# Designing a minibinder for a Paenibacillus nucleotidyl transferase domain

Our target is a polymerase nucleotidyl transferase domain-containing protein from Paenibacillus.

Target sequence: MRSLKVADITTLSNNEKQAIILLKERLEQNFKLVKLIMFGSKARGDHNEHSDVDLMVLVEDPKTTEIREKLSELQFDVIMEQDAPLMSTIENYKNWLEEKDISLPFKDNIESEGVEIEI

Starting binder: MSEEKSEELLEQLEDKIERFLRRLERFMSKLIEKYRKKGANSPEDIETFLRIASTIVKRMPREFLESIADIIEKNQ

Predicted complex (target, then binder):
Amino acid sequence: MRSLKVADITTLSNNEKQAIILLKERLEQNFKLVKLIMFGSKARGDHNEHSDVDLMVLVEDPKTTEIREKLSELQFDVIMEQDAPLMSTIENYKNWLEEKDISLPFKDNIESEGVEIEI
Amino acid sequence: MSEEKSEELLEQLEDKIERFLRRLERFMSKLIEKYRKKGANSPEDIETFLRIASTIVKRMPREFLESIADIIEKNQ
Repeated sequence: MRSLKVADITTLSNNEKQAIILLKERLEQNFKLVKLIMFGSKARGDHNEHSDVDLMVLVEDPKTTEIREKLSELQFDVIMEQDAPLMSTIENYKNWLEEKDISLPFKDNIESEGVEIEI
Repeated sequence: MSEEKSEELLEQLEDKIERFLRRLERFMSKLIEKYRKKGANSPEDIETFLRIASTIVKRMPREFLESIADIIEKNQ
């Protein structure tokens, strides 16, 4: 899986780039962020003008209802501020590595097509 | 499962449903308010509104289903 800076991801519009930068900053302030991975059509390059920006948020924090709700609120604020169609999912990094309670087809797709966001 | 345990489960489900509906209304209301203040009249503004509304609608049911699965897991 390649690692790129947001500025180098050519499938993203300017407001989408700004939204990912802002989201990453807020994730770092609120979670023990380990990785941020873009996947889906924007990562594959077969997107269209209506495609979402699909993100996997890997954290050391335990995956709880509170953690999912916190991500949801932060993401919706960024979506509204930047007019960007972010579609983020959060998972515990240890569970991700150990494949505990993780859909294997879903993980395989992300590992195969994903772009890790530097910083 | 005892009747007492089943009633506790139903109360938890009811709370999750009420919270889901409140959050959906809040997010949609904020979106509508934003576009009223902006004075959205152009095709571009309408397209952006629909794109963001679609993103909210795609995400909210998934979050709700995950919260229901948590309740079921906790009660086993």

Every structure and change in binding here comes from computation, not experiment.

## The second helix and the target's loops

We begin with E47L and R59E, in the binder's second helix. E47 sits near a like charge, the target's E49, while R59 lies against the target's Q75, F76 and M87 and hydrogen-bonds to the S88 backbone. The pair is predicted to improve binding and gives us our parent sequence. L47 has no lasting partner, and E59 keeps only F76 and M87. Relieving the repulsion may help, though we cannot separate the two substitutions.

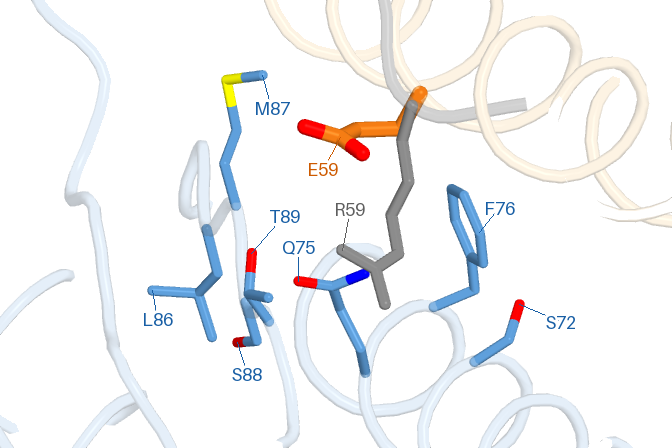
R59E is shown near the target's F76, M87 and S88, with the old side chain gray, the new one orange and target residues blue. In every panel, a dashed line is a polar contact in that particular model; the description keeps to bonds found in a majority of the models.

Next come L47K and R51Q. The leucine is idle, whereas R51 forms a salt bridge with the target's E16, bonds to its S51 backbone and rests on P85. This variant is predicted to boost binding, so both substitutions stay. Q51 retains just P85, but K47 now pairs with the target's E49, plausibly turning a former repulsion into an attraction.

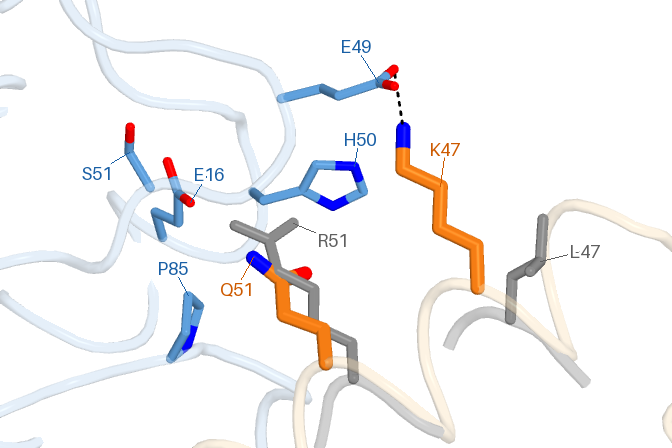
R51Q and L47K are shown with the target's E16, E49, S51 and P85.

Now take T48K, where the threonine leans against the target's D83. It is predicted to improve binding, and we keep it. Lysine preserves that contact and adds a hydrogen bond to the D83 backbone. Its reach and positive charge probably suit this acidic loop.

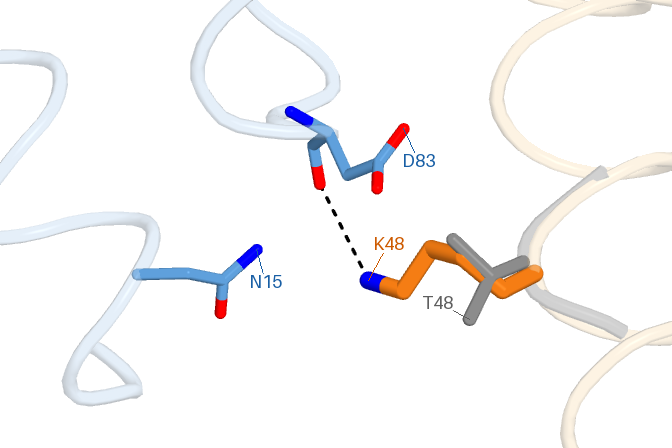
T48K is shown beside the target's N15 and D83.

What about Q51R, restoring arginine where glutamine touches the target's P85? The reversal is predicted to impair binding, and the parent sequence stands. Arginine recovers its bonds to the target's E16 and S51, but approaches the target's positive K42, and the binder's K48 loses hold of D83. Those costs seem to outweigh the salt bridge.

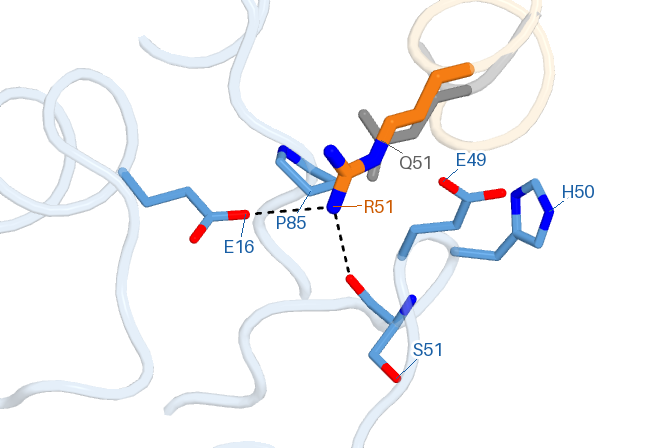
Q51R is shown with the target's E16, S51 and P85.

## Along both binder helices

Let us combine K38R, T55N, E63D and E66Q. In the parent sequence, K38 grazes the target's D83, T55 rests on P85, E63 hydrogen-bonds to S72 and Q75, and E66 pairs with R68. Together they are predicted to diminish binding sharply, and we discard them. The variant cannot be placed reliably on the target, so we have no new contacts to explain why.

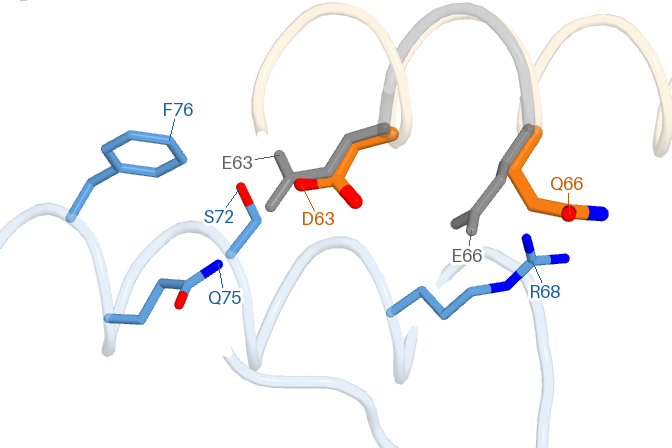
E63D and E66Q, laid onto the earlier design's pose, are shown near the target's R68, S72 and Q75.

Another variant brings L9M, R23T, K34L and S67A. The binder's L9 and S67 have no regular partners, but R23 bonds to the target's S72, and K34 engages both the M80 backbone and D83. This set is predicted to impair binding severely and is dropped. Again the pose is uncertain. Leucine cannot make K34's polar bonds, which makes that substitution a suspect, though only that.

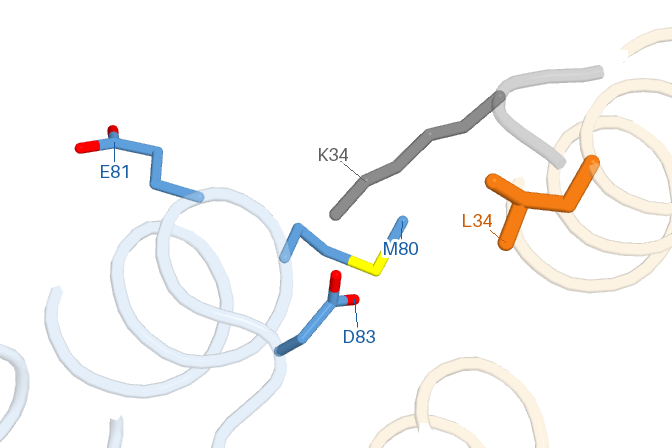
K34L, laid onto the earlier design's pose, is shown near the target's M80, E81 and D83.

## The face opposite the target's central helix

Consider F27V and L31Y in the first helix. F27 covers the target's F76 and M80, and L31 also meets M80. The combination is predicted to diminish binding, so we leave it behind. Valine no longer reaches F76. Tyrosine bonds to D83, but the binder's Y35 loses its own bond there, so we may be uncovering an aromatic surface for little return.

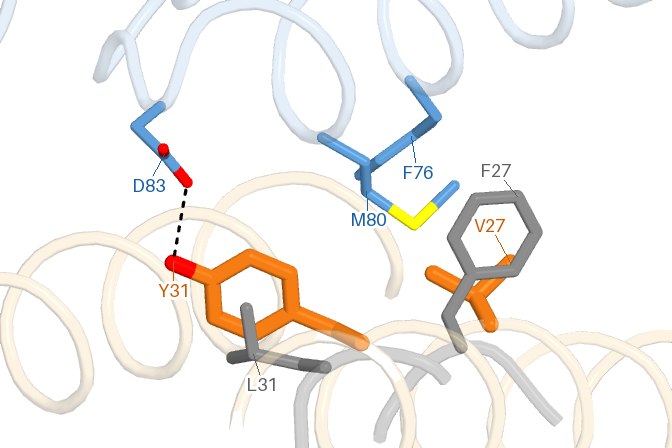
F27V and L31Y are shown with the target's F76, M80 and D83.

We stay with that phenylalanine for F27K, joined by R62K, whose arginine bonds to the target's S88 backbone. These substitutions are predicted to boost binding and enter the parent sequence. K62 bonds to the target's T89 instead. K27 still lies along F76, while its tip reaches the target's S72 and E73. Lysine's long carbon chain may substitute for the ring, although R62K could share the credit.

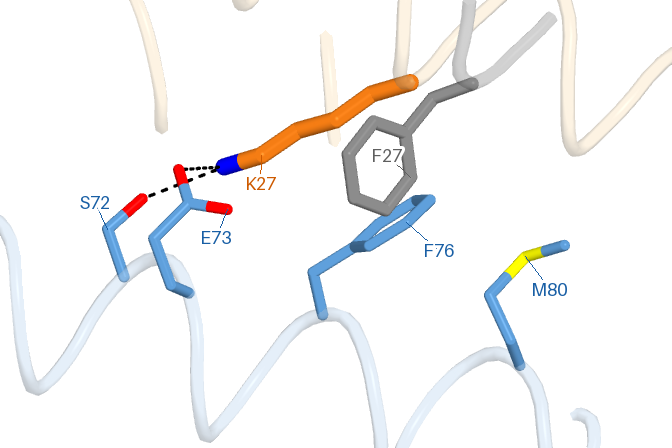
F27K is shown with the target's S72, E73, F76 and M80.

On the second helix we try E63Q and E66G. E63 touches the target's R68 and the like-charged E69, and E66 forms a salt bridge with R68. This variant is predicted to impair binding and is set aside. Q63 stays against R68, which G66 scarcely contacts. The lost bridge, or glycine's tendency to loosen a helix, could outweigh any relief from repulsion.

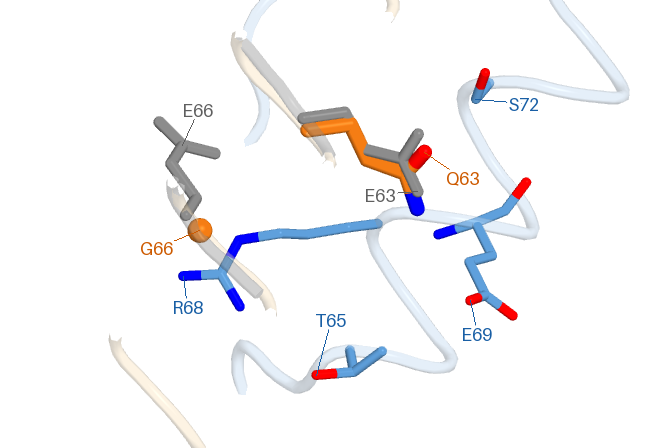
E63Q and E66G are shown near the target's R68 and E69.

Now look at K30Q and L31M, whose original side chains rest on the target's F76 and M80, respectively. The pair is predicted to diminish binding, leaving the parent sequence unchanged. Both replacements keep the same partners, so the contacts do not explain the result.

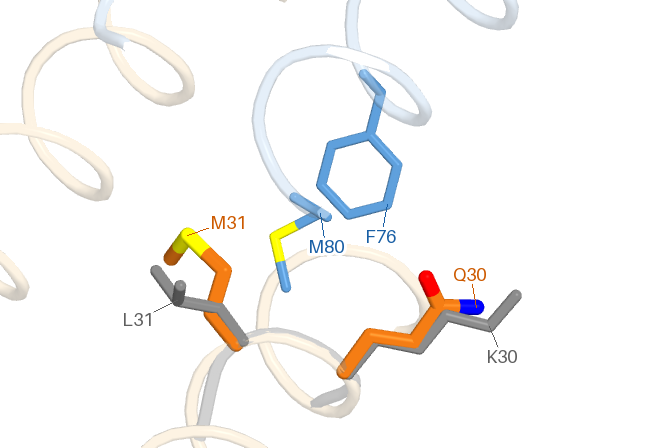
K30Q and L31M are shown with the target's F76 and M80.

We then pair K30Q with I56M, replacing residues that both touch the target's F76. This is predicted to impair binding greatly, and neither is retained. Both still meet F76, but the binder's R23 loses its bridge to E69 and I52 leaves P85. Flexible methionine may seat the helix less well than branched isoleucine, though K30Q is never tested alone.

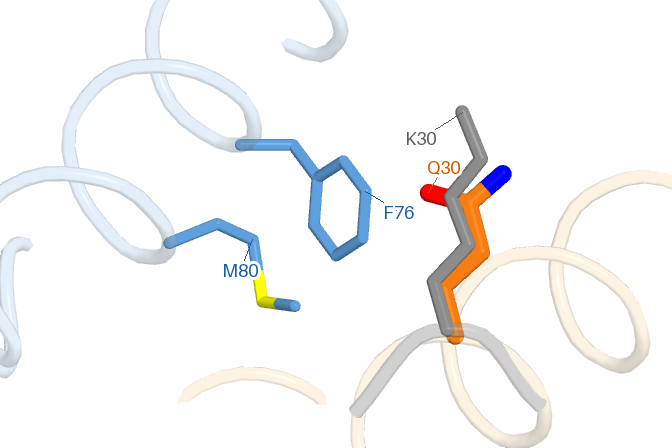
K30Q is shown beside the target's F76 and M80.

## Between the target's helix and strands

Our next variant carries K38R, E59Q, M60E and E73K. K38 only brushes the target's D83, E59 contacts S72 and M87, and the binder's M60 and E73 have no steady partners. The set is predicted to improve binding and becomes the parent sequence. R38 now pairs with the target's D83 and K73 with D101, while Q59 bonds to the L86 backbone and E60 to S72. Better polar matching is a likely reason. Notice that K38R, previously part of a discarded set, is at least tolerable here.

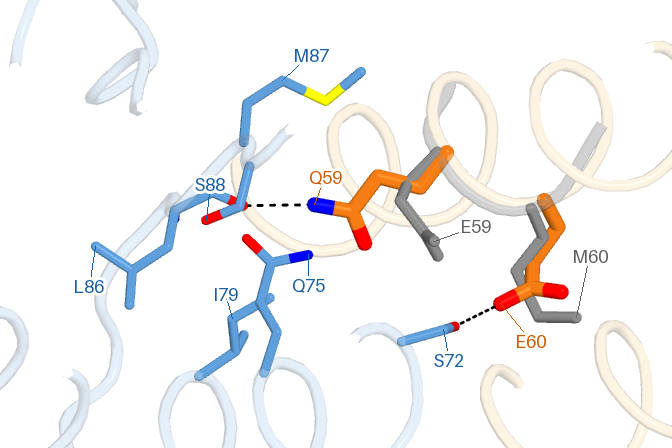
E59Q and M60E are shown with the target's S72, L86 and M87.

Now we make E63F alone, replacing a glutamate that forms a salt bridge with the target's R68. It is predicted to boost binding, and we carry it forward. The ring nestles among the target's R68, L71, S72 and I90. Covering this partly hydrophobic patch appears to be worth more than the charge pair.

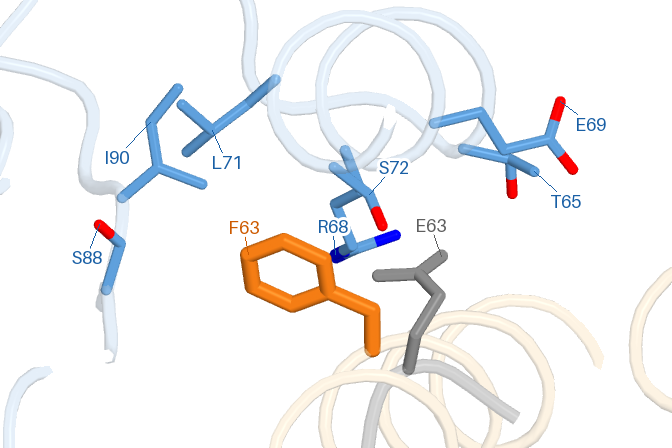
E63F is shown among the target's R68, L71, S72 and I90.

Then come F63W, at that same patch, and K16N, where the binder's lysine bonds to the target's T65. Binding is predicted to stay about the same, so we keep the parent sequence. Tryptophan touches the target's R68, L71 and S72, trading I90 for S88, and N16 only skims T65 and E69. The patch seems to accept either ring, unless the substitutions offset each other.

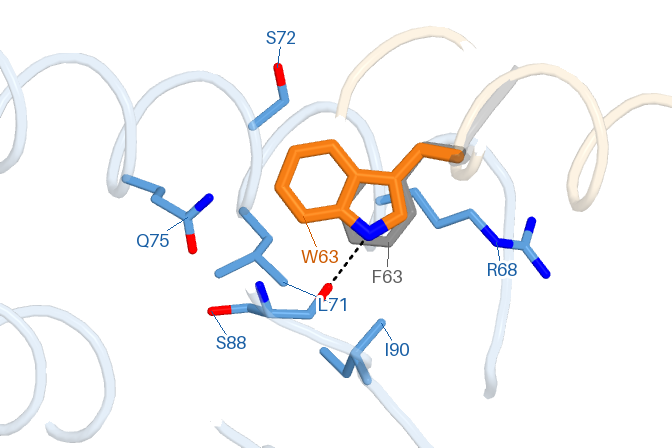
F63W is shown with the target's R68, L71, S72, S88 and I90.

## Around the target's S72, E73 and F76

Here we introduce R26Q, K27P, E60Q and E66D. R26 and K27 pair with the target's E73, K27 also touches F76, K27 and E60 bond to S72, and E66 pairs with R68. The variant is predicted to diminish binding drastically and is dropped. All those polar bonds disappear, though P27 still meets F76. Proline may also distort the helix, so there are several possible causes.

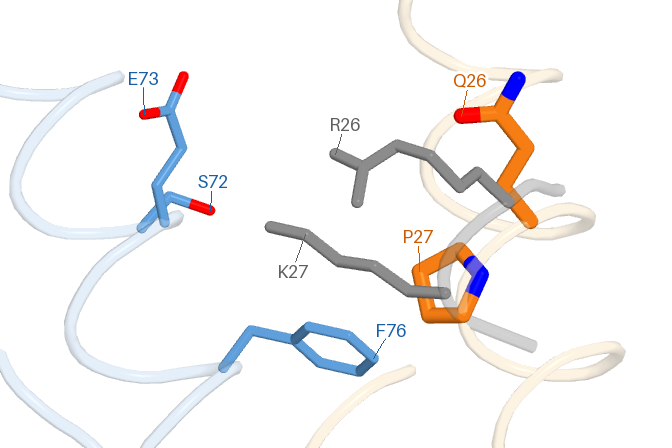
K27P and R26Q are shown with the target's S72, E73 and F76.

Turn to I56W and E60S, where isoleucine contacts the target's F76 and glutamate bonds to S72. They are predicted to impair binding severely, and the parent sequence remains. No dependable pose emerges. Tryptophan might crowd F76 and serine might fall short of S72, but both ideas are conjecture.

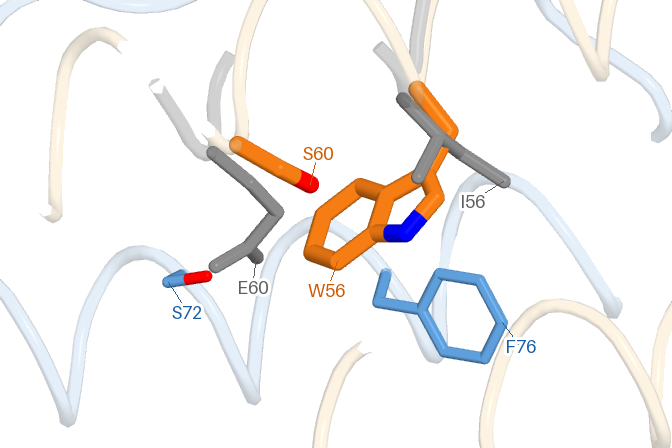
I56W and E60S are shown near the target's S72 and F76.

With K27M, we replace the lysine that touches the target's S72, E73 and F76. This is predicted to leave binding essentially unchanged and is not adopted. Methionine keeps the F76 contact without either polar bond. That suggests a long side chain against F76 matters more here than the charge.

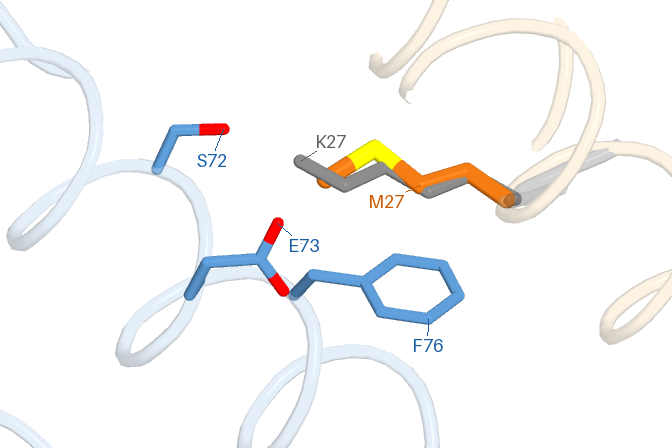
K27M is shown with the target's S72, E73 and F76.

## The whole interface

The best design is the parent sequence reached with E63F. Relative to the start, it carries F27K, K38R, E47K, T48K, R51Q, R59Q, M60E, R62K, E63F and E73K. Its interface is modelled with confidence, and it is predicted to bind far better.

Final binder: MSEEKSEELLEQLEDKIERFLRRLERKMSKLIEKYRKRGANSPEDIKKFLQIASTIVKQEPKFFLESIADIIKKNQ

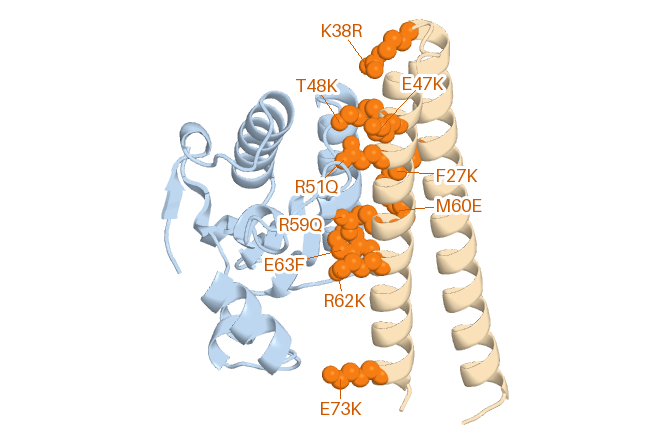
The final complex is shown with the target pale blue, the binder pale orange and side chains that differ from the start as orange spheres.

So what does this target want? The predictions favor hydrophobic contact down the middle: the binder's L31 on the target's M80, I52 beside I79 and P85, and I56 on F76. They favor a long side chain such as lysine or methionine at binder position 27, and an aromatic ring at 63 against the target's R68 and L71.

Around that core, they favor complementary charges. The binder's K34, R38 and K48 address the target's D83, while R19, R26, K58 and K73 meet the target's E69, E73, D52 and D101, respectively. The binder's E66 and D70 answer the target's R68, and its Q59 and E60 supply hydrogen bonds near S88 and S72. Several of these roles rest on modelled contacts or grouped substitutions alone.

The clearest thing to avoid is arginine at binder position 51, where glutamine is favored. More tentatively, the predictions discourage proline or glycine in the contacting helices, shortening or neutralizing E66, stripping K34 of its charge, and replacing K30, L31 or I56.